# Designing a minibinder against a leucine rich repeat variant from Lentzea

The target, possibly one domain of the protein: MQEPEETAAYFRLVCEDEVVHPDVLVAENPATSPVALFRLAAHEERAVRLALAHRADLPAKAYERLLGDSDPEVVRVAARRAHGKRFP

The starting binder, 92 residues long: MSEEERRRLRNRIIRLARRVIRRVIREERMSSSQMRAGMDLARELWRRYRGDREKFLFAFYIHHLRLFYRMTKDPELKKILKRLAELLEAVR

Folding the sequences together gives this model.
């Protein structure tokens, strides 16, 4: 039976000394599905979109959405992650 | 009691609650549906109390103290959870 992708996020929220939007914790979870990642890329909370931008391994559609984000830091981080394998 | 003193006490009670909750979770299993319900509650509380961290924390931890009070079979943990819920209510 598949684990809910929110299990690790839940334990971080309940047991650790942090106050963040719960979907930040979902965005940070390595097990979060590609469909959920794409949906989170349109999230109203900047912190959620920024957490996604820091991932090394987003689906292409999620990167495309983040590269068009209104927040310049989200765009900058997403661009760095999307092209992080480039040589100078 | 000043608002700042109340906030500090509330935060201390929440830190103690986290330690006791970690103990309960080690001894009892949470179901996937319980964890999902907790995340949904957190999303609703974030929406309701946007910008008011203290109201978010109070509502979230009061809920979980009561949940874990019902869940644990350890009478010492039950006493501690009940006391923590009473203390948190008192400094709301």
């Amino acid at each position: 039976m598949q684990e809910p992708e929110e299990t690790a996020a839940y334990f971080r929220l309940v047991c650790e000394d942090e106050v963040v939007h719960p979907d930040v914790l979902v965005a940070e979870n390595p097990a979060t599905s590609p469909v959920a990642l794409f949906r989170l890329a349109a999230h109203e909370e900047r912190a959620v979109r920024l957490a996604l931008a820091h991932r090394a391994d987003l689906p292409a559609k999620a990167y495309e959405r983040l590269l068009g984000d209104s927040d310049p830091e989200v765009v900058r981080v997403a661009a760095r992650r999307a092209h992080g394998k480039r040589f100078p | 009691m000043s608002e700042e003193e109340r906030r500090r006490l509330r935060n201390r009670i929440i830190r103690l609650a986290r330690r006791v909750i970690r103990r309960v979770i080690r001894e009892e299993r949470m179901s996937s549906s319980q964890m999902r319900a907790g995340m949904d509650l957190a999303r609703e509380l974030w929406r309701r109390y946007r910008g008011d961290r203290e109201k978010f924390l109070f509502a979230f931890y009061i809920h979980h103290l009561r949940l874990f009070y019902r869940m644990t079979k350890d009478p010492e943990l039950k006493k501690i959870l009940k006391r923590l819920a009473e203390l948190l209510e008192a400094v709301r």

The site combines a hydrophobic helix face (target Tyr10, Phe11, Leu13, Val14), a loop carrying Glu16, Asp17 and Val19, and Pro22 with the acids Glu6 and Asp23 nearby. Binder helices 1, 2 and 3 cover it.

All structures and outcomes here are model predictions, and experiments might show something different. Each trial swaps binder residues in the incumbent, the best design so far. The residues they touch are the target's.

## Trial 1: methionine 35 to valine, arginine 53 to glutamate, leucine 88 to methionine

Met35 in helix 2 lies against target Thr7, Tyr10 and Phe11, and Arg53 in helix 3 against Val19. Leu88 in helix 4 makes no lasting contact. Do these swaps undermine the predicted binding?

Result: No, they build on it, and this becomes the incumbent. Val35 keeps only Tyr10, Glu53 keeps Val19, and Met88 stays away. Binder Ile25, Met30 and Phe56 gain hydrophobic contacts, while binder Tyr61 loses its backbone hydrogen bonds. No swap can be credited alone.

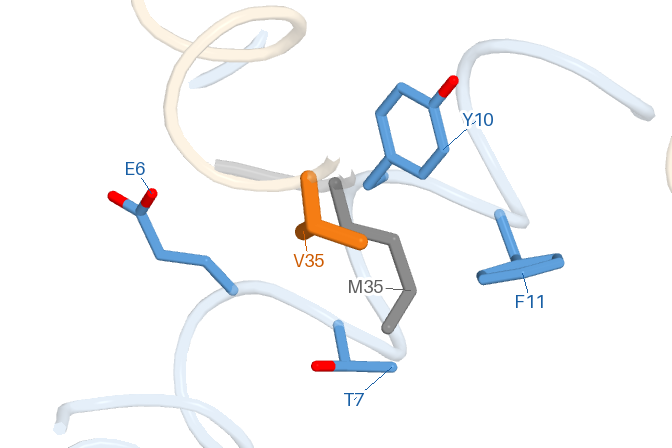
Methionine 35 (old, gray) to valine (new, orange), with target Thr7, Tyr10 and Phe11 in blue. Here and below, any dashes link polar atoms that lie close in one sampled model; the text counts only contacts that most of the models share.

## Trial 2: arginine 18 to glutamine

Arg18 in helix 1 now only grazes target Glu16 and Asp17. Does the swap leave predicted affinity intact?

Result: No, it drops. Gln18 grazes the same residues, so contacts do not explain the loss. Positive charge near these acids may help even at a distance.

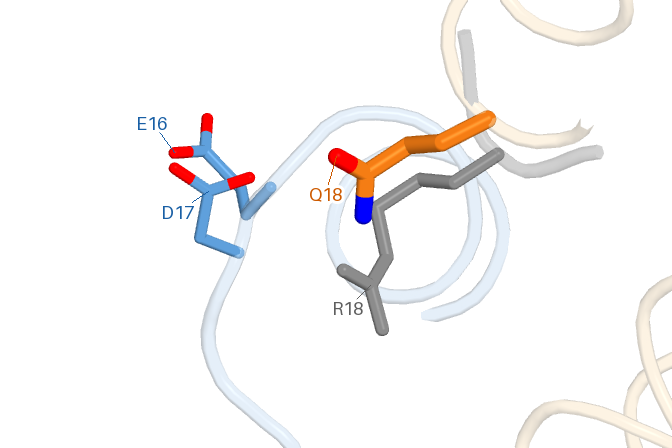
Arginine 18 to glutamine, with target Glu16 and Asp17.

## Trial 3: arginine 22 to glutamate, leucine 57 to phenylalanine

Arg22 in helix 1 hydrogen-bonds to the target's Cys15 backbone and forms a salt bridge with Asp17. Leu57 in helix 3 touches Val19. Would these swaps make predicted binding worse or better?

Result: Far worse. Glu22 still touches Cys15 but loses the polar bonds, and Phe57 spreads across Asp17, Glu18 and Val19. An acid facing this acidic loop is probably repelled, though the ring may also contribute.

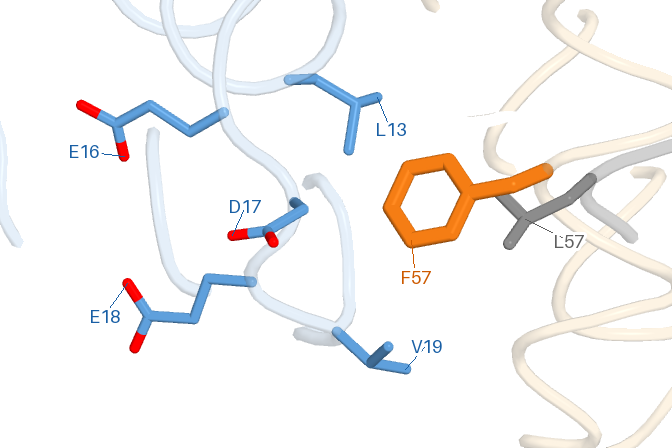
Leucine 57 to phenylalanine, with target Asp17, Glu18 and Val19.

## Trial 4: arginine 43 to lysine, phenylalanine 60 to glutamate, histidine 64 to tryptophan

Arg43 in helix 2 pairs with target Glu6 and Asp23. In helix 3, Phe60 covers Leu13 and Val14, and His64 hydrogen-bonds to Tyr10. Do the swaps undermine the incumbent's modelled binding?

Result: Yes, severely, and the binder can no longer be placed reliably. Burying glutamate against hydrophobic residues is one plausible cause.

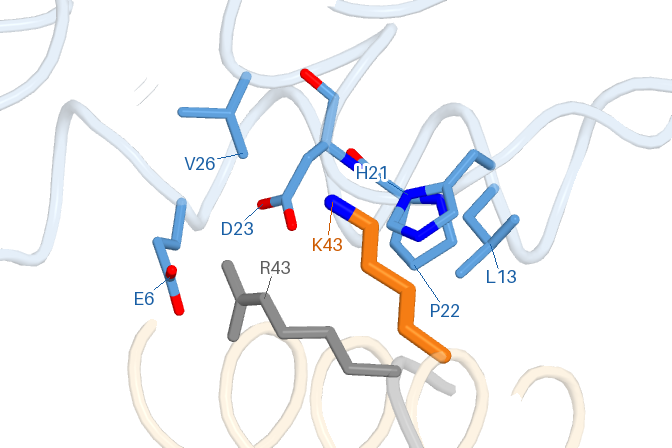
Arginine 43 to lysine, overlaid on the earlier pose, with target Glu6, Pro22 and Asp23.

## Trial 5: methionine 30 to tryptophan, tryptophan 46 to isoleucine, glutamate 53 to tryptophan

Met30, in a loop, touches target Tyr10 and Phe11. Trp46 in helix 2 spans Val19 through Pro22, and Glu53 meets Val19. Does predicted affinity survive intact?

Result: No, it falls sharply, with no dependable pose. Isoleucine probably cannot cover what the broad ring did, and the new tryptophans may crowd their neighbours.

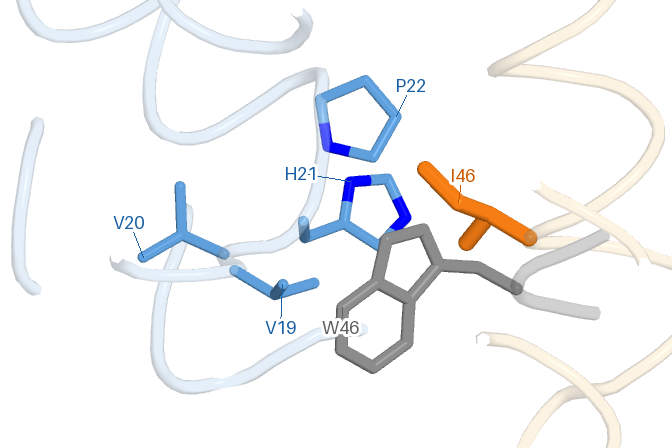
Tryptophan 46 to isoleucine, overlaid on the earlier pose, with target Val19 through Pro22.

## Trial 6: alanine 42 to glycine

Ala42 in helix 2 rests against target Pro22. Would removing its methyl group make predicted binding worse or better?

Result: Better, giving a new incumbent. Gly42 only brushes Leu13 and Pro22, and binder Met30 loses Phe11, so added contact is not the explanation. Glycine usually destabilizes helices, but here it may let the helix settle more comfortably beside Pro22.

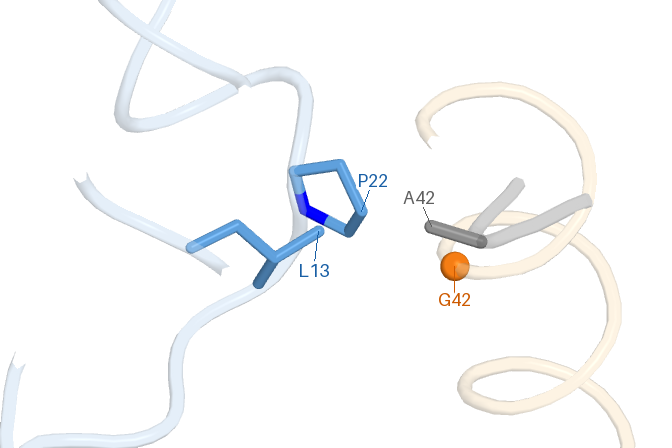
Alanine 42 to glycine, with target Leu13 and Pro22.

## Trial 7: glutamate 53 to methionine, phenylalanine 56 to glutamine

Both helix 3 residues touch target Val19. Do these swaps undermine the predicted binding?

Result: Yes, they weaken it. Met53 keeps the contact, but Gln56 hardly reaches Val19. Losing an aromatic cover for this hydrophobic side chain is a likely cost.

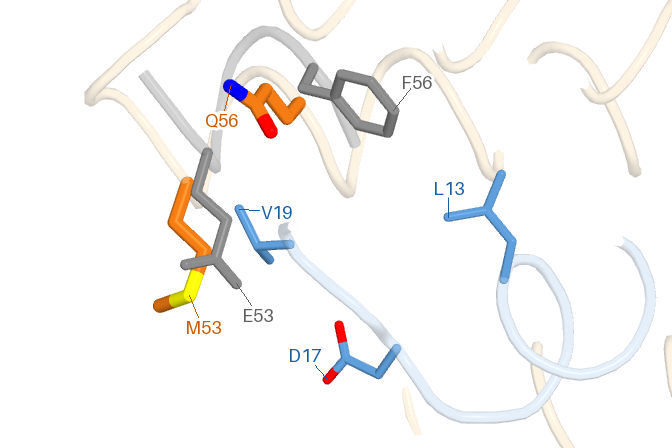
Glutamate 53 to methionine and phenylalanine 56 to glutamine, with target Asp17 and Val19.

## Trial 8: glutamate 53 to aspartate

Glu53 leans on target Val19. Does a shorter acid leave predicted affinity intact?

Result: Yes, it is about the same, and the incumbent stays. Asp53 still reaches Val19, suggesting that exact length matters little here.

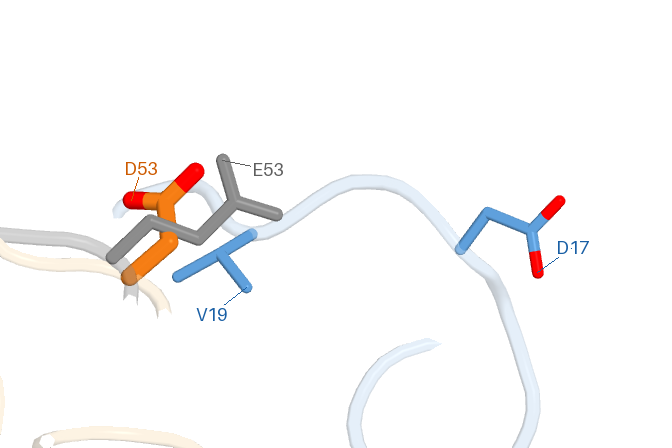
Glutamate 53 to aspartate, with target Asp17 and Val19.

## Trial 9: arginine 18 to phenylalanine, arginine 36 to histidine, methionine 39 to arginine

Arg18 now forms a salt bridge with target Asp17. In helix 2, Arg36 skims Glu6, while Met39 nestles among Glu6, Ala9, Tyr10 and Pro22. Would predicted binding get worse or better?

Result: Far worse, and the binding arrangement becomes uncertain. The swaps remove the charge facing Asp17 and put one into a mostly nonpolar pocket, and either could be costly.

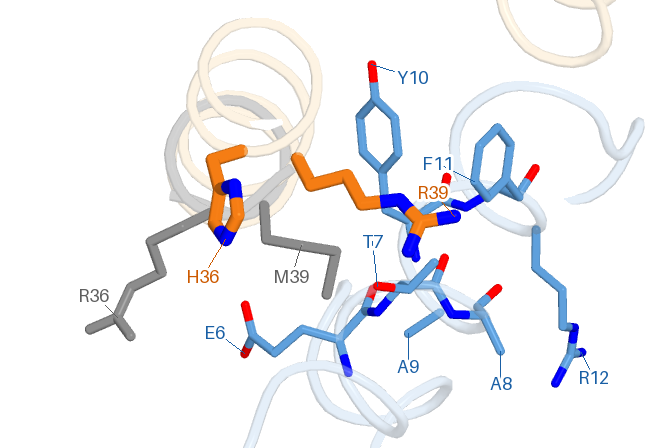
Methionine 39 to arginine and arginine 36 to histidine, overlaid on the earlier pose, with target Glu6, Ala9 and Tyr10.

## Trial 10: methionine 39 to glutamate, leucine 57 to arginine

Met39 fills the pocket between target Tyr10 and Pro22, and Leu57 touches Val19. Do the swaps undermine the incumbent's modelled binding?

Result: Yes, badly, leaving no trustworthy pose. Both replace hydrophobic contacts with charges, and Glu39 may also be repelled by target Glu6.

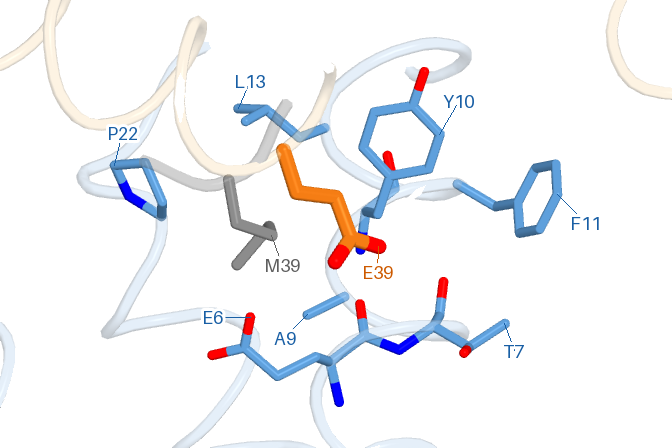
Methionine 39 to glutamate, overlaid on the earlier pose, with target Glu6, Ala9, Tyr10 and Pro22.

## Trial 11: arginine 18 to leucine, methionine 39 to tryptophan, phenylalanine 56 to methionine

Arg18 pairs with target Asp17, Met39 occupies its pocket, and Phe56 covers Val19. Do these hydrophobic replacements leave predicted affinity intact?

Result: No, it drops steeply, and the binder's placement is unclear. Tryptophan may be too bulky for the pocket, although the other swaps could share the blame.

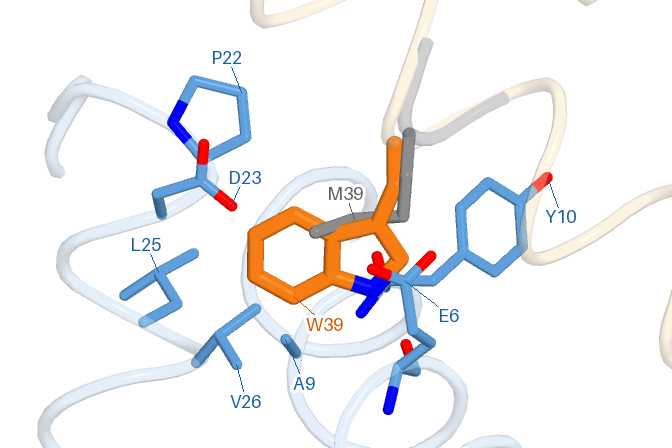
Methionine 39 to tryptophan, overlaid on the earlier pose, with target Ala9, Tyr10 and Pro22.

## Trial 12: arginine 36 to glutamate, glycine 42 to alanine, glutamate 53 to arginine

Arg36 lightly touches target Glu6, Gly42 brushes Leu13 and Pro22, and Glu53 meets Val19. Would these swaps make predicted binding worse or better?

Result: Worse. Arg53 gains a salt bridge to Asp17 and Ala42 presses on Pro22 again, but binder Arg50 loses its bridge to target Glu45. Undoing the helpful glycine and placing Glu36 near Glu6 may outweigh the new bond.

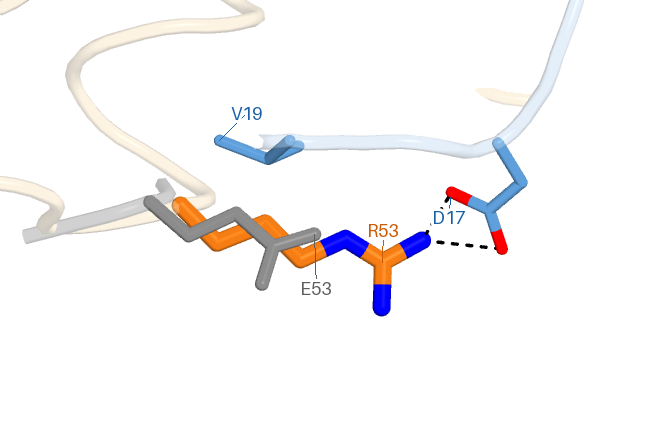
Glutamate 53 to arginine, with target Asp17 and Val19.

## Trial 13: serine 32 to lysine, tryptophan 46 to serine, phenylalanine 60 to methionine

Ser32 in helix 2 grazes target Glu3. Trp46 lies along Val19, Val20 and His21, and Phe60 covers Leu13 and Val14. Do the swaps undermine the predicted binding?

Result: Yes, greatly, and no convincing complex emerges. Losing both aromatic rings probably strips away much of the hydrophobic contact.

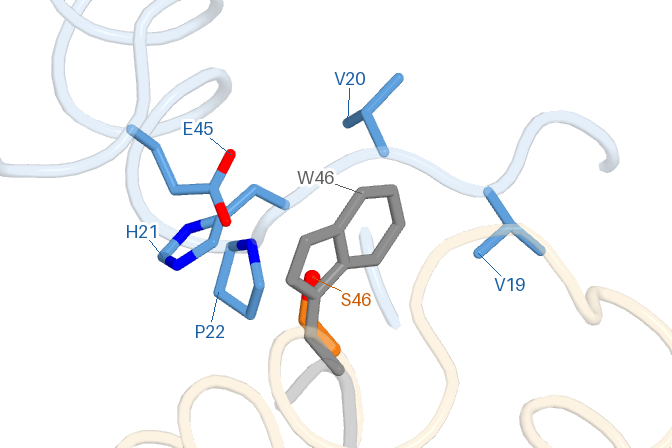
Tryptophan 46 to serine, overlaid on the earlier pose, with target Val19, Val20 and His21.

## Trial 14: arginine 36 to proline

Arg36 makes only glancing contact with target Glu6. Does the swap leave predicted affinity intact?

Result: No, it plunges, and the pose becomes unreliable. So light a contact hardly explains this. Proline cannot donate a backbone hydrogen bond and probably distorts helix 2, which carries binder Met39, Arg43 and Trp46.

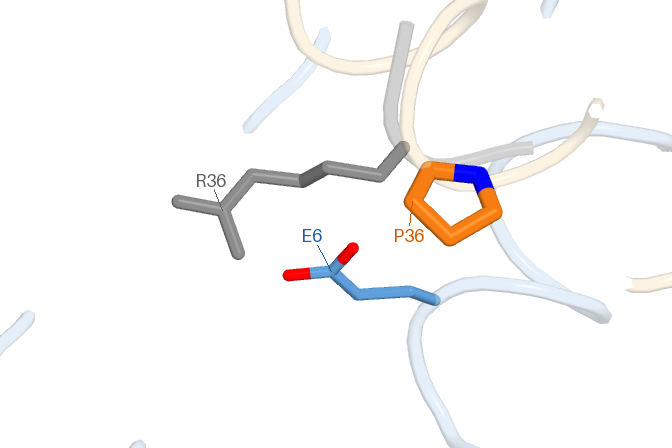
Arginine 36 to proline, with target Glu6.

## Trial 15: glycine 42 to proline, leucine 57 to tyrosine

Gly42 sits near target Leu13 and Pro22, and Leu57 against Val19. Would predicted binding get worse or better?

Result: Far worse, with the binder's position unresolved. Proline may again disrupt helix 2, and tyrosine may crowd the target loop.

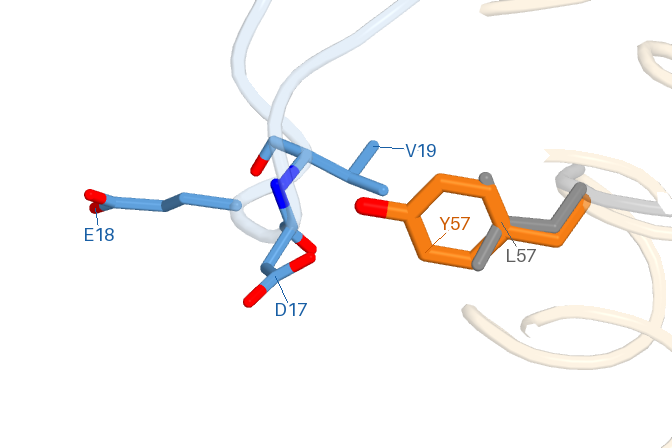
Leucine 57 to tyrosine, overlaid on the earlier pose, with target Asp17, Glu18 and Val19.

## Trial 16: phenylalanine 56 to tyrosine, tyrosine 61 to lysine

Phe56 covers target Val19, while Tyr61, also in helix 3, only skims Val14 and Glu16. Do the swaps undermine the incumbent's modelled binding?

Result: No, they build on it, and this becomes the incumbent. Tyr56 keeps Val19 and hydrogen-bonds to the Val20 backbone. Lys61 bonds to the backbone of Val14 and Glu16 and forms a salt bridge with Asp17. Binder Arg22 gains a bridge to Glu16. Both swaps seem to suit the loop's exposed backbone and acids, though their shares are unknown.

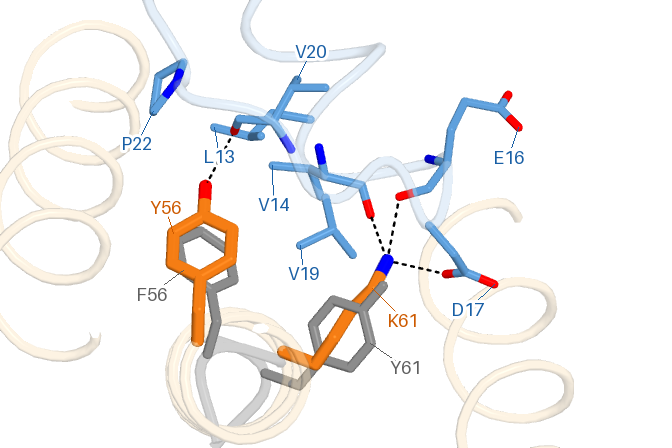
Tyrosine 61 to lysine and phenylalanine 56 to tyrosine, with target Val14, Glu16, Asp17, Val19 and Val20.

## Trial 17: arginine 22 to lysine, valine 35 to leucine

Arg22 bonds to the target's Cys15 backbone and pairs with Glu16. Val35 touches Tyr10. Does predicted affinity stay intact?

Result: Yes, it is roughly unchanged, so the incumbent stays. Lys22 keeps the salt bridge but loses the hydrogen bond, while Leu35 also reaches Pro4, Thr7 and Phe11. The changes may cancel, or each may matter little.

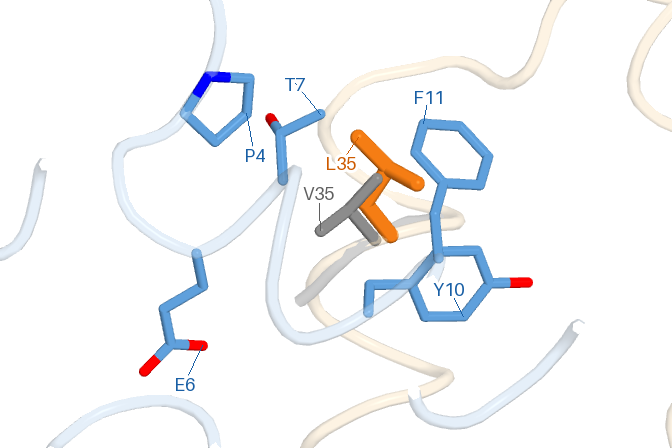
Valine 35 to leucine, with target Pro4, Thr7, Tyr10 and Phe11.

## Trial 18: arginine 26 to leucine

Arg26 in helix 1 has no lasting target contact. Would the swap make predicted binding worse or better?

Result: Neither, and the incumbent stays. Leu26 also remains clear of the target, which probably explains the tolerance. Binder Tyr56 loses its hydrogen bond to Val20 at no evident cost.

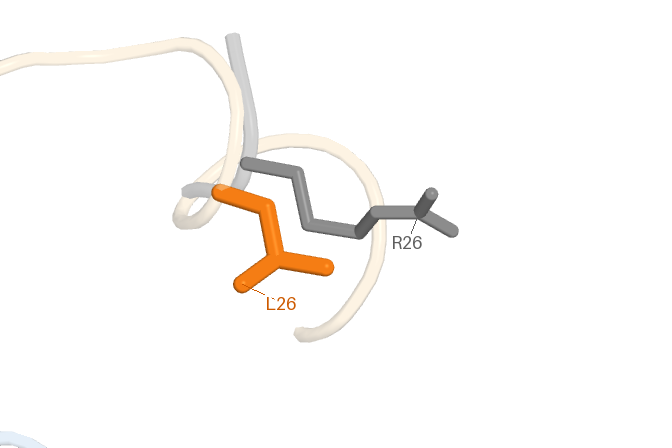
Arginine 26 to leucine, with no target residue close enough to draw.

## Trial 19: isoleucine 14 to valine, isoleucine 21 to leucine, arginine 43 to asparagine

In helix 1, Ile14 touches target Asp17 and Ile21 touches Val14. Arg43 bridges Glu6 and Asp23. Do the swaps undermine the predicted binding?

Result: Yes, heavily. Val14 of the binder scarcely reaches Asp17, Leu21 keeps its contact, and Asn43 trades the salt bridges for a hydrogen bond to His21. Binder Arg22 and Leu57 also lose interactions. The missing bridges are a likely cause, though this is not isolated.

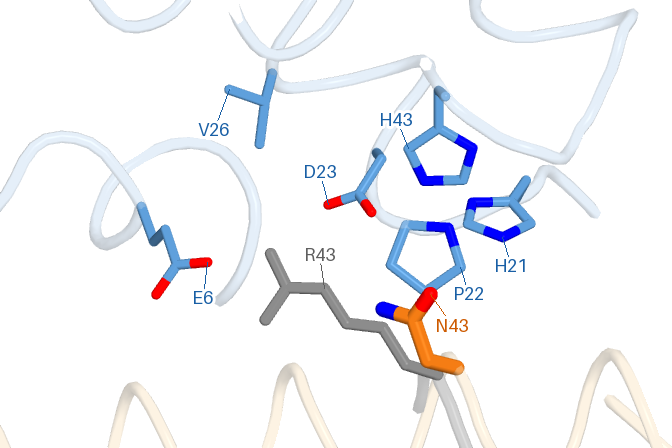
Arginine 43 to asparagine, with target Glu6, His21 and Asp23.

## What this target wants from a binder

The best design comes from trial 16 and carries the swaps of trials 1, 6 and 16: Val35, Gly42, Glu53, Tyr56, Lys61 and Met88. It is predicted to bind far better than the start, with a confidently modelled interface.

Its sequence: MSEEERRRLRNRIIRLARRVIRRVIREERMSSSQVRAGMDLGRELWRRYRGDEEKYLFAFKIHHLRLFYRMTKDPELKKILKRLAELMEAVR

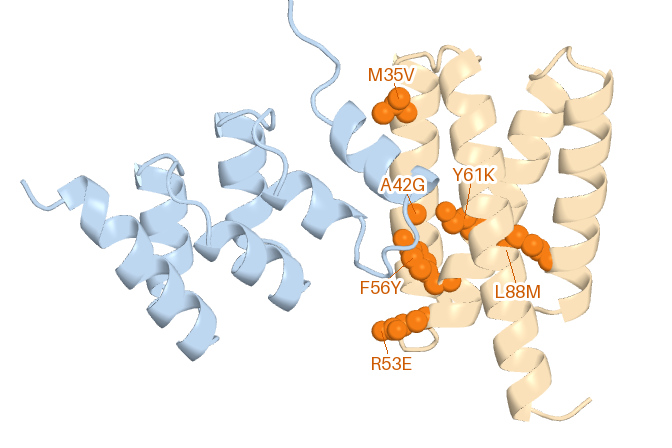
The final complex, with the target pale blue, the binder pale orange and the changed side chains as orange spheres.

The predictions favor a hydrophobic centre. Binder Met39 fits between target Tyr10 and Pro22, Phe60 covers Leu13 and Val14, and His64 bonds to Tyr10. Binder Trp46, Tyr56 and Leu57 surround target Val19, and glycine is preferred to alanine at binder position 42.

Around that centre, they favor positive side chains facing the target's acids: binder Arg18 and Lys61 at Asp17, arginine or lysine 22 at Glu16, and Arg43 at Glu6 and Asp23. Binder positions 26, 35 and 53 tolerate some variation.

They disfavor proline in helix 2, charge or extra bulk at binder positions 39 and 57, an acid at 22, and loss of the rings at 46, 56 and 60. Most of these warnings come from combined swaps, so the blame on any one position remains an inference.